Engineer: The target is a DNA-binding response regulator of the LytR/AlgR family from Thomasclavelia, possibly just one domain of it: MKILIVDDDLIFGEMLENIINKKFSDKKNEIVVVKSITDIDMKQKYDYYFIDILLEGENGINLGETIINKNYFAKIIYMSSENSLVFDTFTSKVYFFLRKSNLKEDLERLCLKIEQDSIKNTDYIEVVFERQRQMILKKDIIYIESNRNKCTIYMYDKKIYEVYRTLKSFLGELDVNKYFRLNNYTIINLEYVKNVNSKNVTLINGTTFVLKRNYDDFIDAYHNNFMKRFKQ

The starting minibinder has 78 residues: MNLEKMTDEEFIALVIDFINFIKNDVNVLIDLIFDDDDGDISPEQRERRIRRTIRYIAESLAFLLAVIEERIEIKRRQ

Predicted complex (target, then binder):
Amino acid sequence: MKILIVDDDLIFGEMLENIINKKFSDKKNEIVVVKSITDIDMKQKYDYYFIDILLEGENGINLGETIINKNYFAKIIYMSSENSLVFDTFTSKVYFFLRKSNLKEDLERLCLKIEQDSIKNTDYIEVVFERQRQMILKKDIIYIESNRNKCTIYMYDKKIYEVYRTLKSFLGELDVNKYFRLNNYTIINLEYVKNVNSKNVTLINGTTFVLKRNYDDFIDAYHNNFMKRFKQ
Amino acid sequence: MNLEKMTDEEFIALVIDFINFIKNDVNVLIDLIFDDDDGDISPEQRERRIRRTIRYIAESLAFLLAVIEERIEIKRRQ
């Protein structure tokens, strides 16, 4: 696992690194501990981000939001000695919140969550792009649009793939509980829906689709997708 | 979802996620009731959409209430 720890208390950060290495001793871990935001290699992608909310001279929640904007499924773990700061994460996507005052128990809970989530492994789709076989993460697909004999895949990191496949062929590889065929030309990822009203659906990248004859099926799929996230 | 292993902070985040989801459903309901600028659907279809949206709000609230009640009971046992 690749892990970034951001905490201006380096003694705590190194202690946390040692605990994580013991908990996941059967894995090849790469853990980077940094004191400040300026020490972060933002080009590097990590599996987990442990971020102290109260960084010296900085707001750790703003850092977490910056990371999420580049990768919606980034696993952000906020850390704080002040439990009430969870309310300050209200607008952010949070994987877990660690209480420094209760670290041992909260880390046990986090480890269990990581183990459960790893059983659900992220699936890939193989595409041929620019005459090369490439593997793209299903979870990173925002939406797919068809135009004649090609499909355009819009990724969360703003990368775009143009491939010679049909929407029907993608539906055979995509989970119907997560991906919805909105019309003959479009598949959307229901987990990237930001806003819904009676006429439109808006995705997290600002793309908006009109809901007409597809309204009733979309609303049911949208509701079912949300509820399944909590019943499993 | 394991409510016994969930921290207070994780539980609050779950409740907020549900409230935001219900807020989207309420916005849909408001549009269906008060927005009459679309002649593409029949009054009967509009009524069915209103009833379904109300049912989804009720189901989401009932689920959220059940989750909150279970959390309260867990905290009492601690």

Where does it sit?

Analyst: Its two helices lie against a target strand and loop spanning K194 to K199, and a helical stretch carrying Y215, D216, D220, Y222, H223, F226, M227 and F230. Residues numbered above 78 are the target's; the rest we discuss are the binder's. No binder here has been made or tested, so structures and outcomes alike are computed.

Engineer: Take F to H at position 18 and N to D at 24, both in helix 1. Does this candidate outperform the parent sequence?

Analyst: No, it is predicted to underperform badly. H18 still touches F226, M227 and F230, but a polar ring probably suits that greasy patch less. D24 loses the hydrogen bond to Y222, and D31 loses its bond to the S198 backbone. Either change could be responsible.

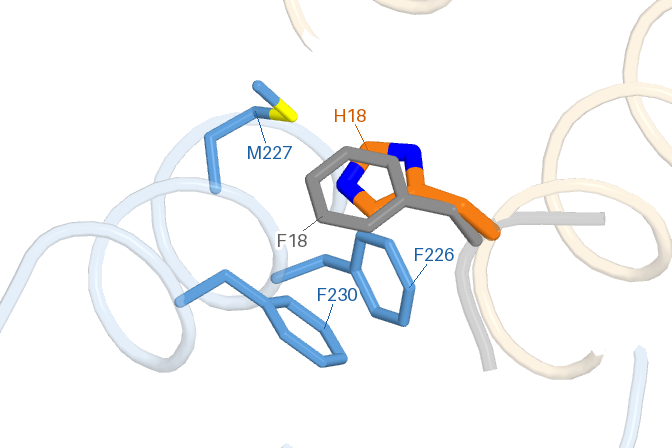
F to H at position 18 beside F226, M227 and F230, with the old side chain gray, the new one orange and target residues blue. Each close-up shows one of several predicted models, with close polar atoms joined by dashes; a bond that most other predictions lack is treated as absent in the text.

Engineer: Is E to D at position 10, with R to K at 49, predicted to bind more strongly?

Analyst: No, more weakly. D10 leaves F96. In helix 2, K49 still rests on Y215 but lacks arginine's salt bridge to D216, so positive charge alone may not suffice.

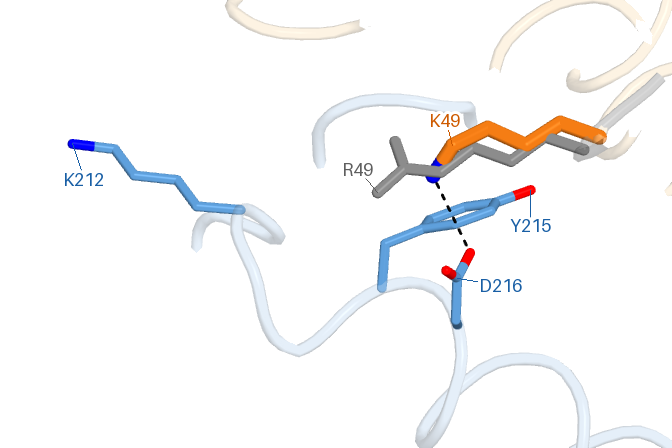
R to K at position 49, near K212, Y215 and D216.

Engineer: Does F to Q at position 21, with R to K at 48, retain, exceed or fall short of the parent's binding?

Analyst: It retains it in the prediction. Q21 gives up packing on H223 but hydrogen-bonds to Y222, while E59 gains a bond to H223, perhaps compensating. Position 48 has no steady contact either way.

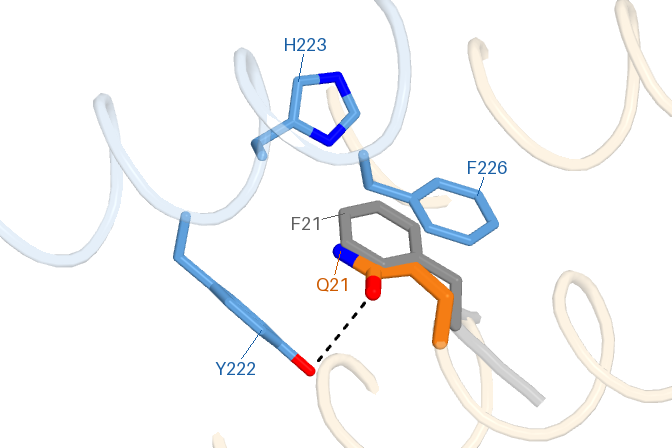
F to Q at position 21, near Y222, H223 and F226.

Engineer: Does K to E at position 5, with E to L at 10, outperform the parent?

Analyst: No, predicted performance is on par. Loop residue 5 lets go of R109 and L112, and residue 10 of F96, so these contacts look dispensable. That shifts suspicion for the earlier loss toward K49.

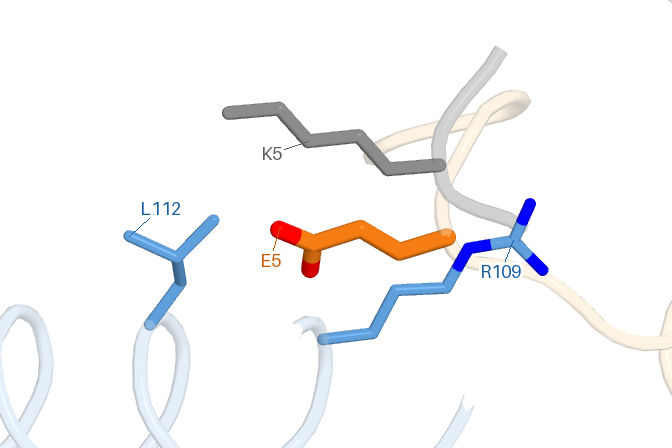
K to E at position 5, near R109 and L112.

Engineer: Is I to L at position 16, with G to P at 39, expected to bind more strongly?

Analyst: No, it appears comparable. L16 drops helix 1's contact with F90, apparently another expendable one. Loop position 39 has no steady target contact before or after.

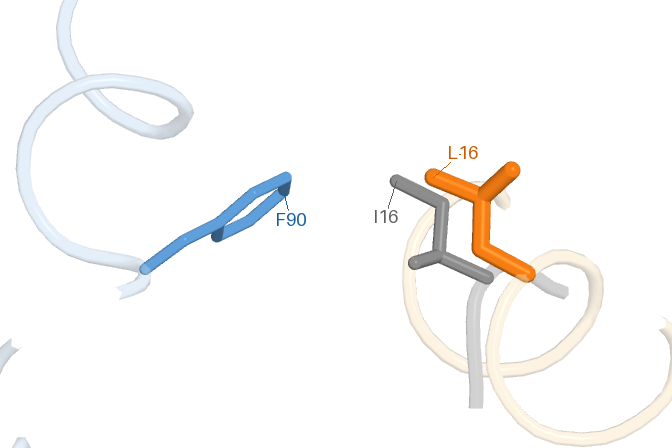
I to L at position 16, near F90.

Engineer: Where does E to S at position 10, with D to N at 31, stand?

Analyst: It retains the predicted binding. S10 leaves F96, and N31 only grazes N197 and S198. Uncharged, it loses aspartate's hydrogen bond to the S198 backbone, at no evident cost.

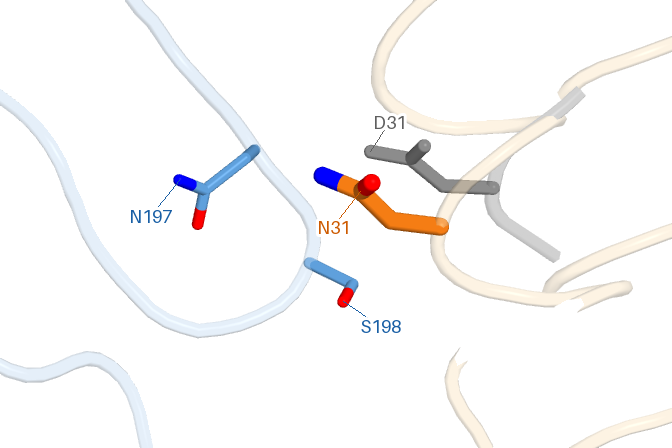
D to N at position 31, near N197 and S198.

Engineer: Does E to I at position 4, with S to T at 60, outperform the parent?

Analyst: Yes, it is predicted to, and it becomes the parent sequence. The contacts don't explain why. Loop residue 4 loses a faint touch on R109, T60 trades a hydrogen bond to H223 for light contact with H223, F226 and M227, and F18 slips off M227.

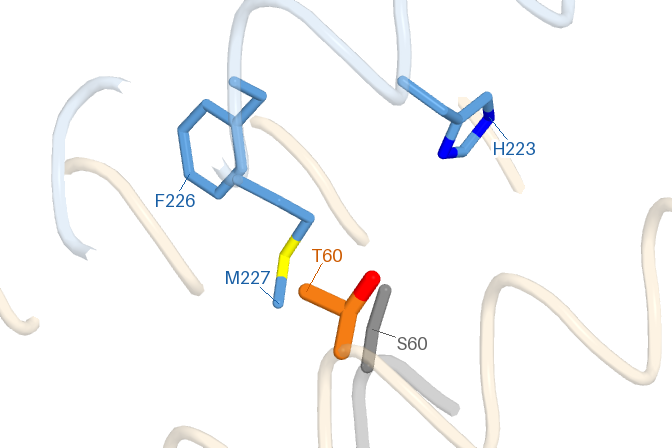
S to T at position 60, near H223, F226 and M227.

Engineer: Is L to A at position 14, with F to Y at 18, predicted to bind more strongly?

Analyst: No, more weakly. The small A14 hardly reaches F230, which leucine packed against. Y18 keeps F226 and F230 but brings a hydroxyl to a nonpolar patch. Either could contribute.

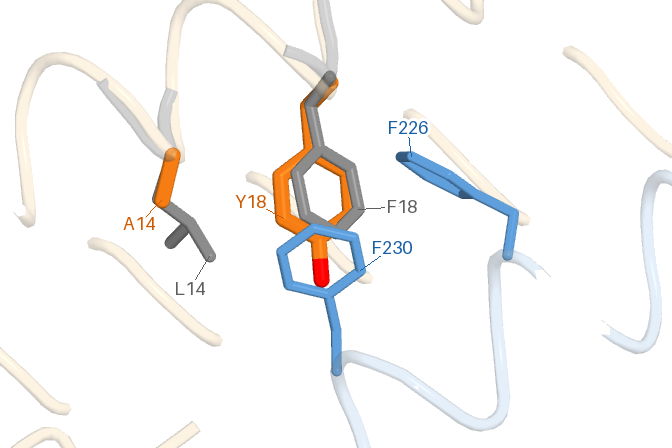
F to Y at position 18 and L to A at 14, near F226 and F230, with the old binder laid onto the new pose.

Engineer: How does L to M at position 14, with V to N at 67, compare?

Analyst: It retains the modelled binding. Methionine, also long and hydrophobic, takes over the packing on F230. Position 67, in helix 2, has no steady contact with either residue there.

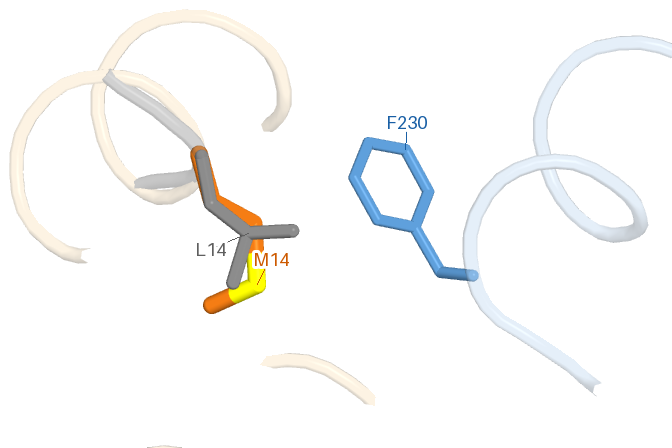
L to M at position 14, near F230, with the old binder laid onto the new pose.

Engineer: Does F to I at position 21, with F to L at 63, outperform the parent?

Analyst: No, the prediction is on par. I21 loses H223 but keeps Y222 and F226; L63 loses K231 but keeps M227 and F230. D17 also gains a salt bridge to R229. Neither position seems to require a ring.

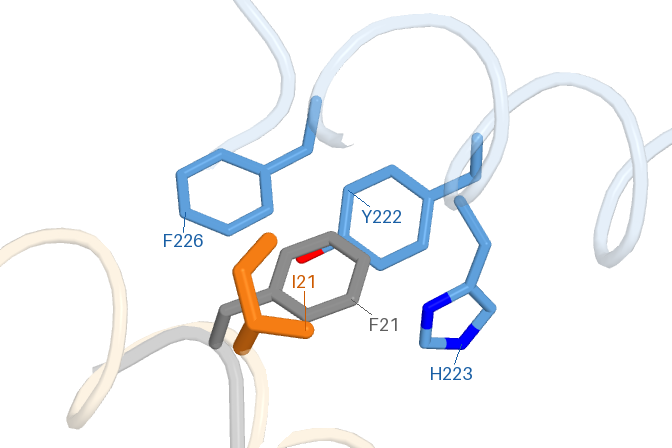
F to I at position 21, near Y222, H223 and F226, with the old binder laid onto the new pose.

Engineer: Is M to S at position 1, with R to N at 52, expected to bind more strongly?

Analyst: No, more weakly. R52 bridges from helix 2 to both D216 and D220, whereas short, neutral N52 holds neither. That is a plausible cause, though S1 also gives up packing on F230 and a backbone bond to Q232.

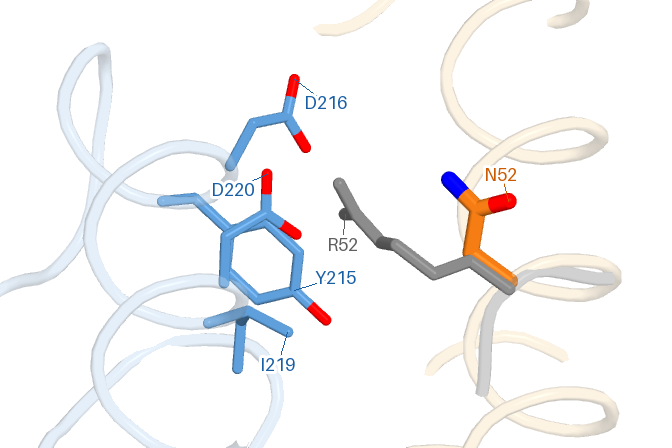
R to N at position 52, near Y215, D216, I219 and D220.

Engineer: Where does R to Y at position 49, with Y to T at 56, stand?

Analyst: It falls far short in the prediction, with no reliable placement on the target, so new contacts are unknown. It removes the arginine that pairs with D216 and the helix 2 tyrosine that covers I219 and H223 and hydrogen-bonds to D220.

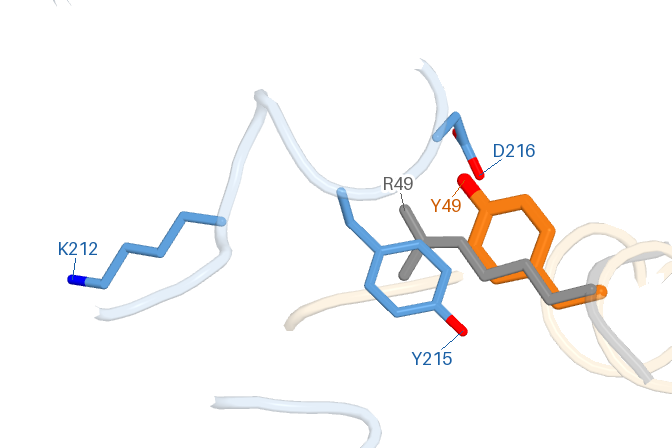
R to Y at position 49, near K212, Y215 and D216, with the variant laid onto the earlier design's pose.

Engineer: Does R to Y at position 49, now with T to L at 60, outperform the parent?

Analyst: No, it is predicted to underperform. Y49 lies against Y215 and D216 but cannot form a salt bridge, while L60 packs on F226. The milder loss hints that Y56 matters, although the change at 60 clouds the comparison.

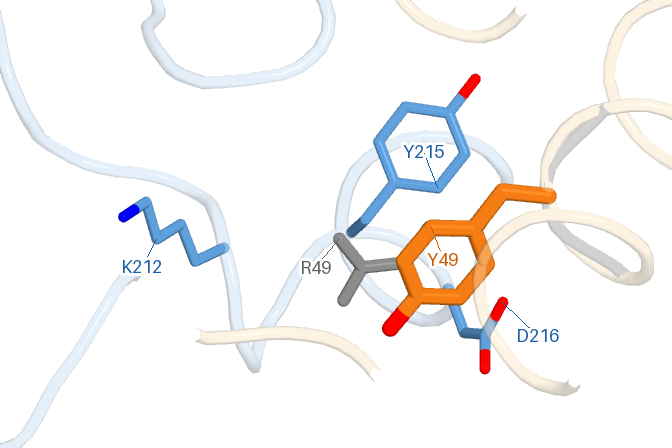
R to Y at position 49, near K212, Y215 and D216, with the old binder laid onto the new pose.

Engineer: Is F to H at position 21, with V to P at 28, predicted to bind more strongly?

Analyst: Yes, and this candidate becomes the parent sequence. H21 leaves H223, keeps packing on Y222 and F226, and hydrogen-bonds to Y222. P28 adds S198 to valine's contacts with V196 and N197. K23 gains a hydrogen bond to N195 and N24 one to the V196 backbone, although contacts including the D35 salt bridge to K199 disappear. Proline may reshape helix 1 against the strand. Q21 made the Y222 bond without a gain, so that bond alone is an unlikely explanation.

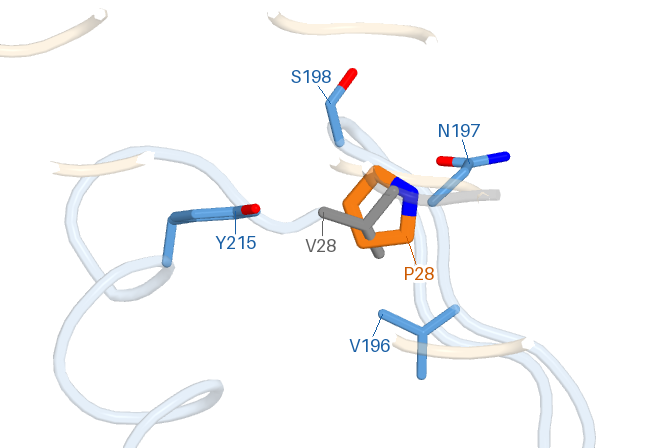
V to P at position 28, near V196, N197, S198 and Y215.

Engineer: How does F to L at position 18, with R to V at 49, compare?

Analyst: Its predicted binding falls far short. L18 keeps F226 but no longer reaches F230. V49 touches Y215 and D216 without the salt bridge, and R52 loses its packing on D216 and I219. Both ends of the interface seem to suffer.

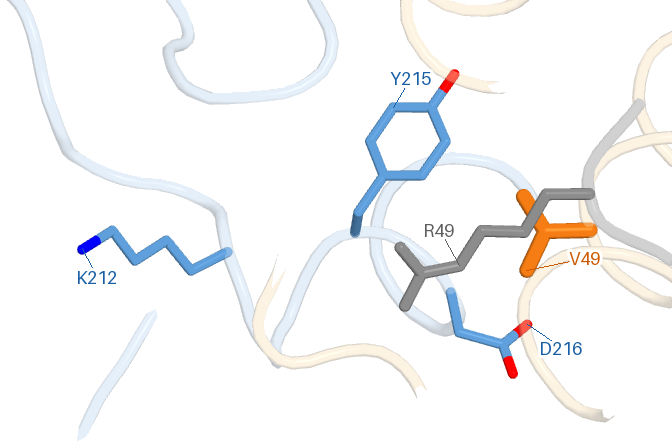
R to V at position 49, near K212, Y215 and D216.

Engineer: Does F to S at position 63, with V to M at 67, outperform the parent?

Analyst: No, predicted performance is on par. S63 just brushes M227, where phenylalanine covered M227, F230 and K231, and M67 finds no steady contact. The contacts don't explain why losing that packing costs nothing apparent.

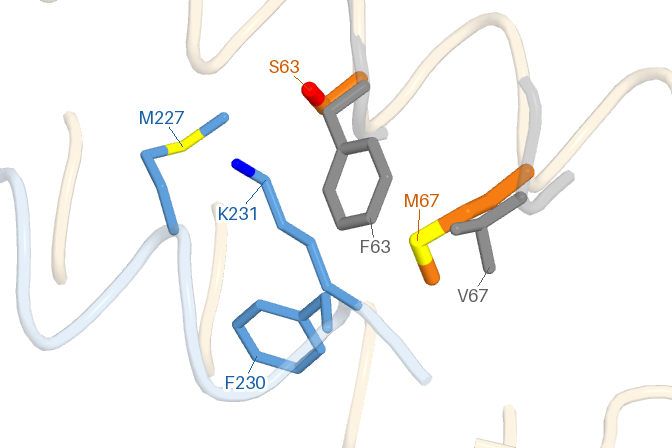
F to S at position 63 and V to M at 67, near M227, F230 and K231.

Engineer: Which design is best overall?

Analyst: The one carrying I4, H21, P28 and T60, predicted to bind far better than the start, with a confidently modelled interface: MNLIKMTDEEFIALVIDFINHIKNDVNPLIDLIFDDDDGDISPEQRERRIRRTIRYIAETLAFLLAVIEERIEIKRRQ

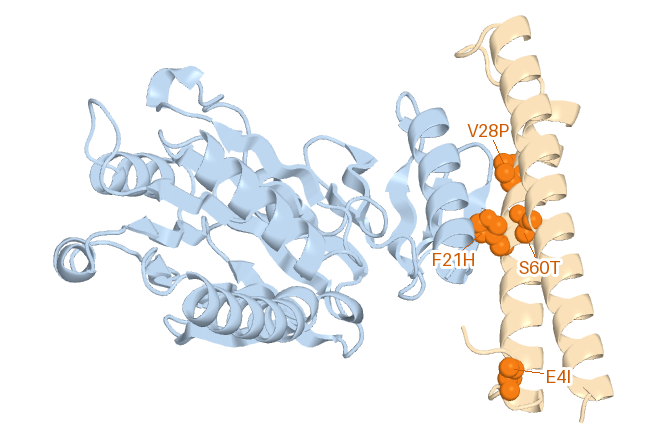
The final complex, target pale blue and binder pale orange, with side chains that differ from the start as orange spheres.

Engineer: What does this target want from a binder?

Analyst: The predictions favor arginines at 49 and 52 against the acidic D216 and D220, with Y56 covering I219 and H223. They favor phenylalanine at 18 on F226 and F230, supported by a sizeable hydrophobic residue at 14. Along the strand, they favor hydrogen bonding from N24, and P28 combined with H21. Positions 5, 10, 16, 21, 31 and 63 tolerate substitution.

Changes always come in pairs, so individual roles remain inferences. Still, the predictions argue against replacing F18, shrinking Y56 or giving up either arginine's salt bridges, even with lysine at 49.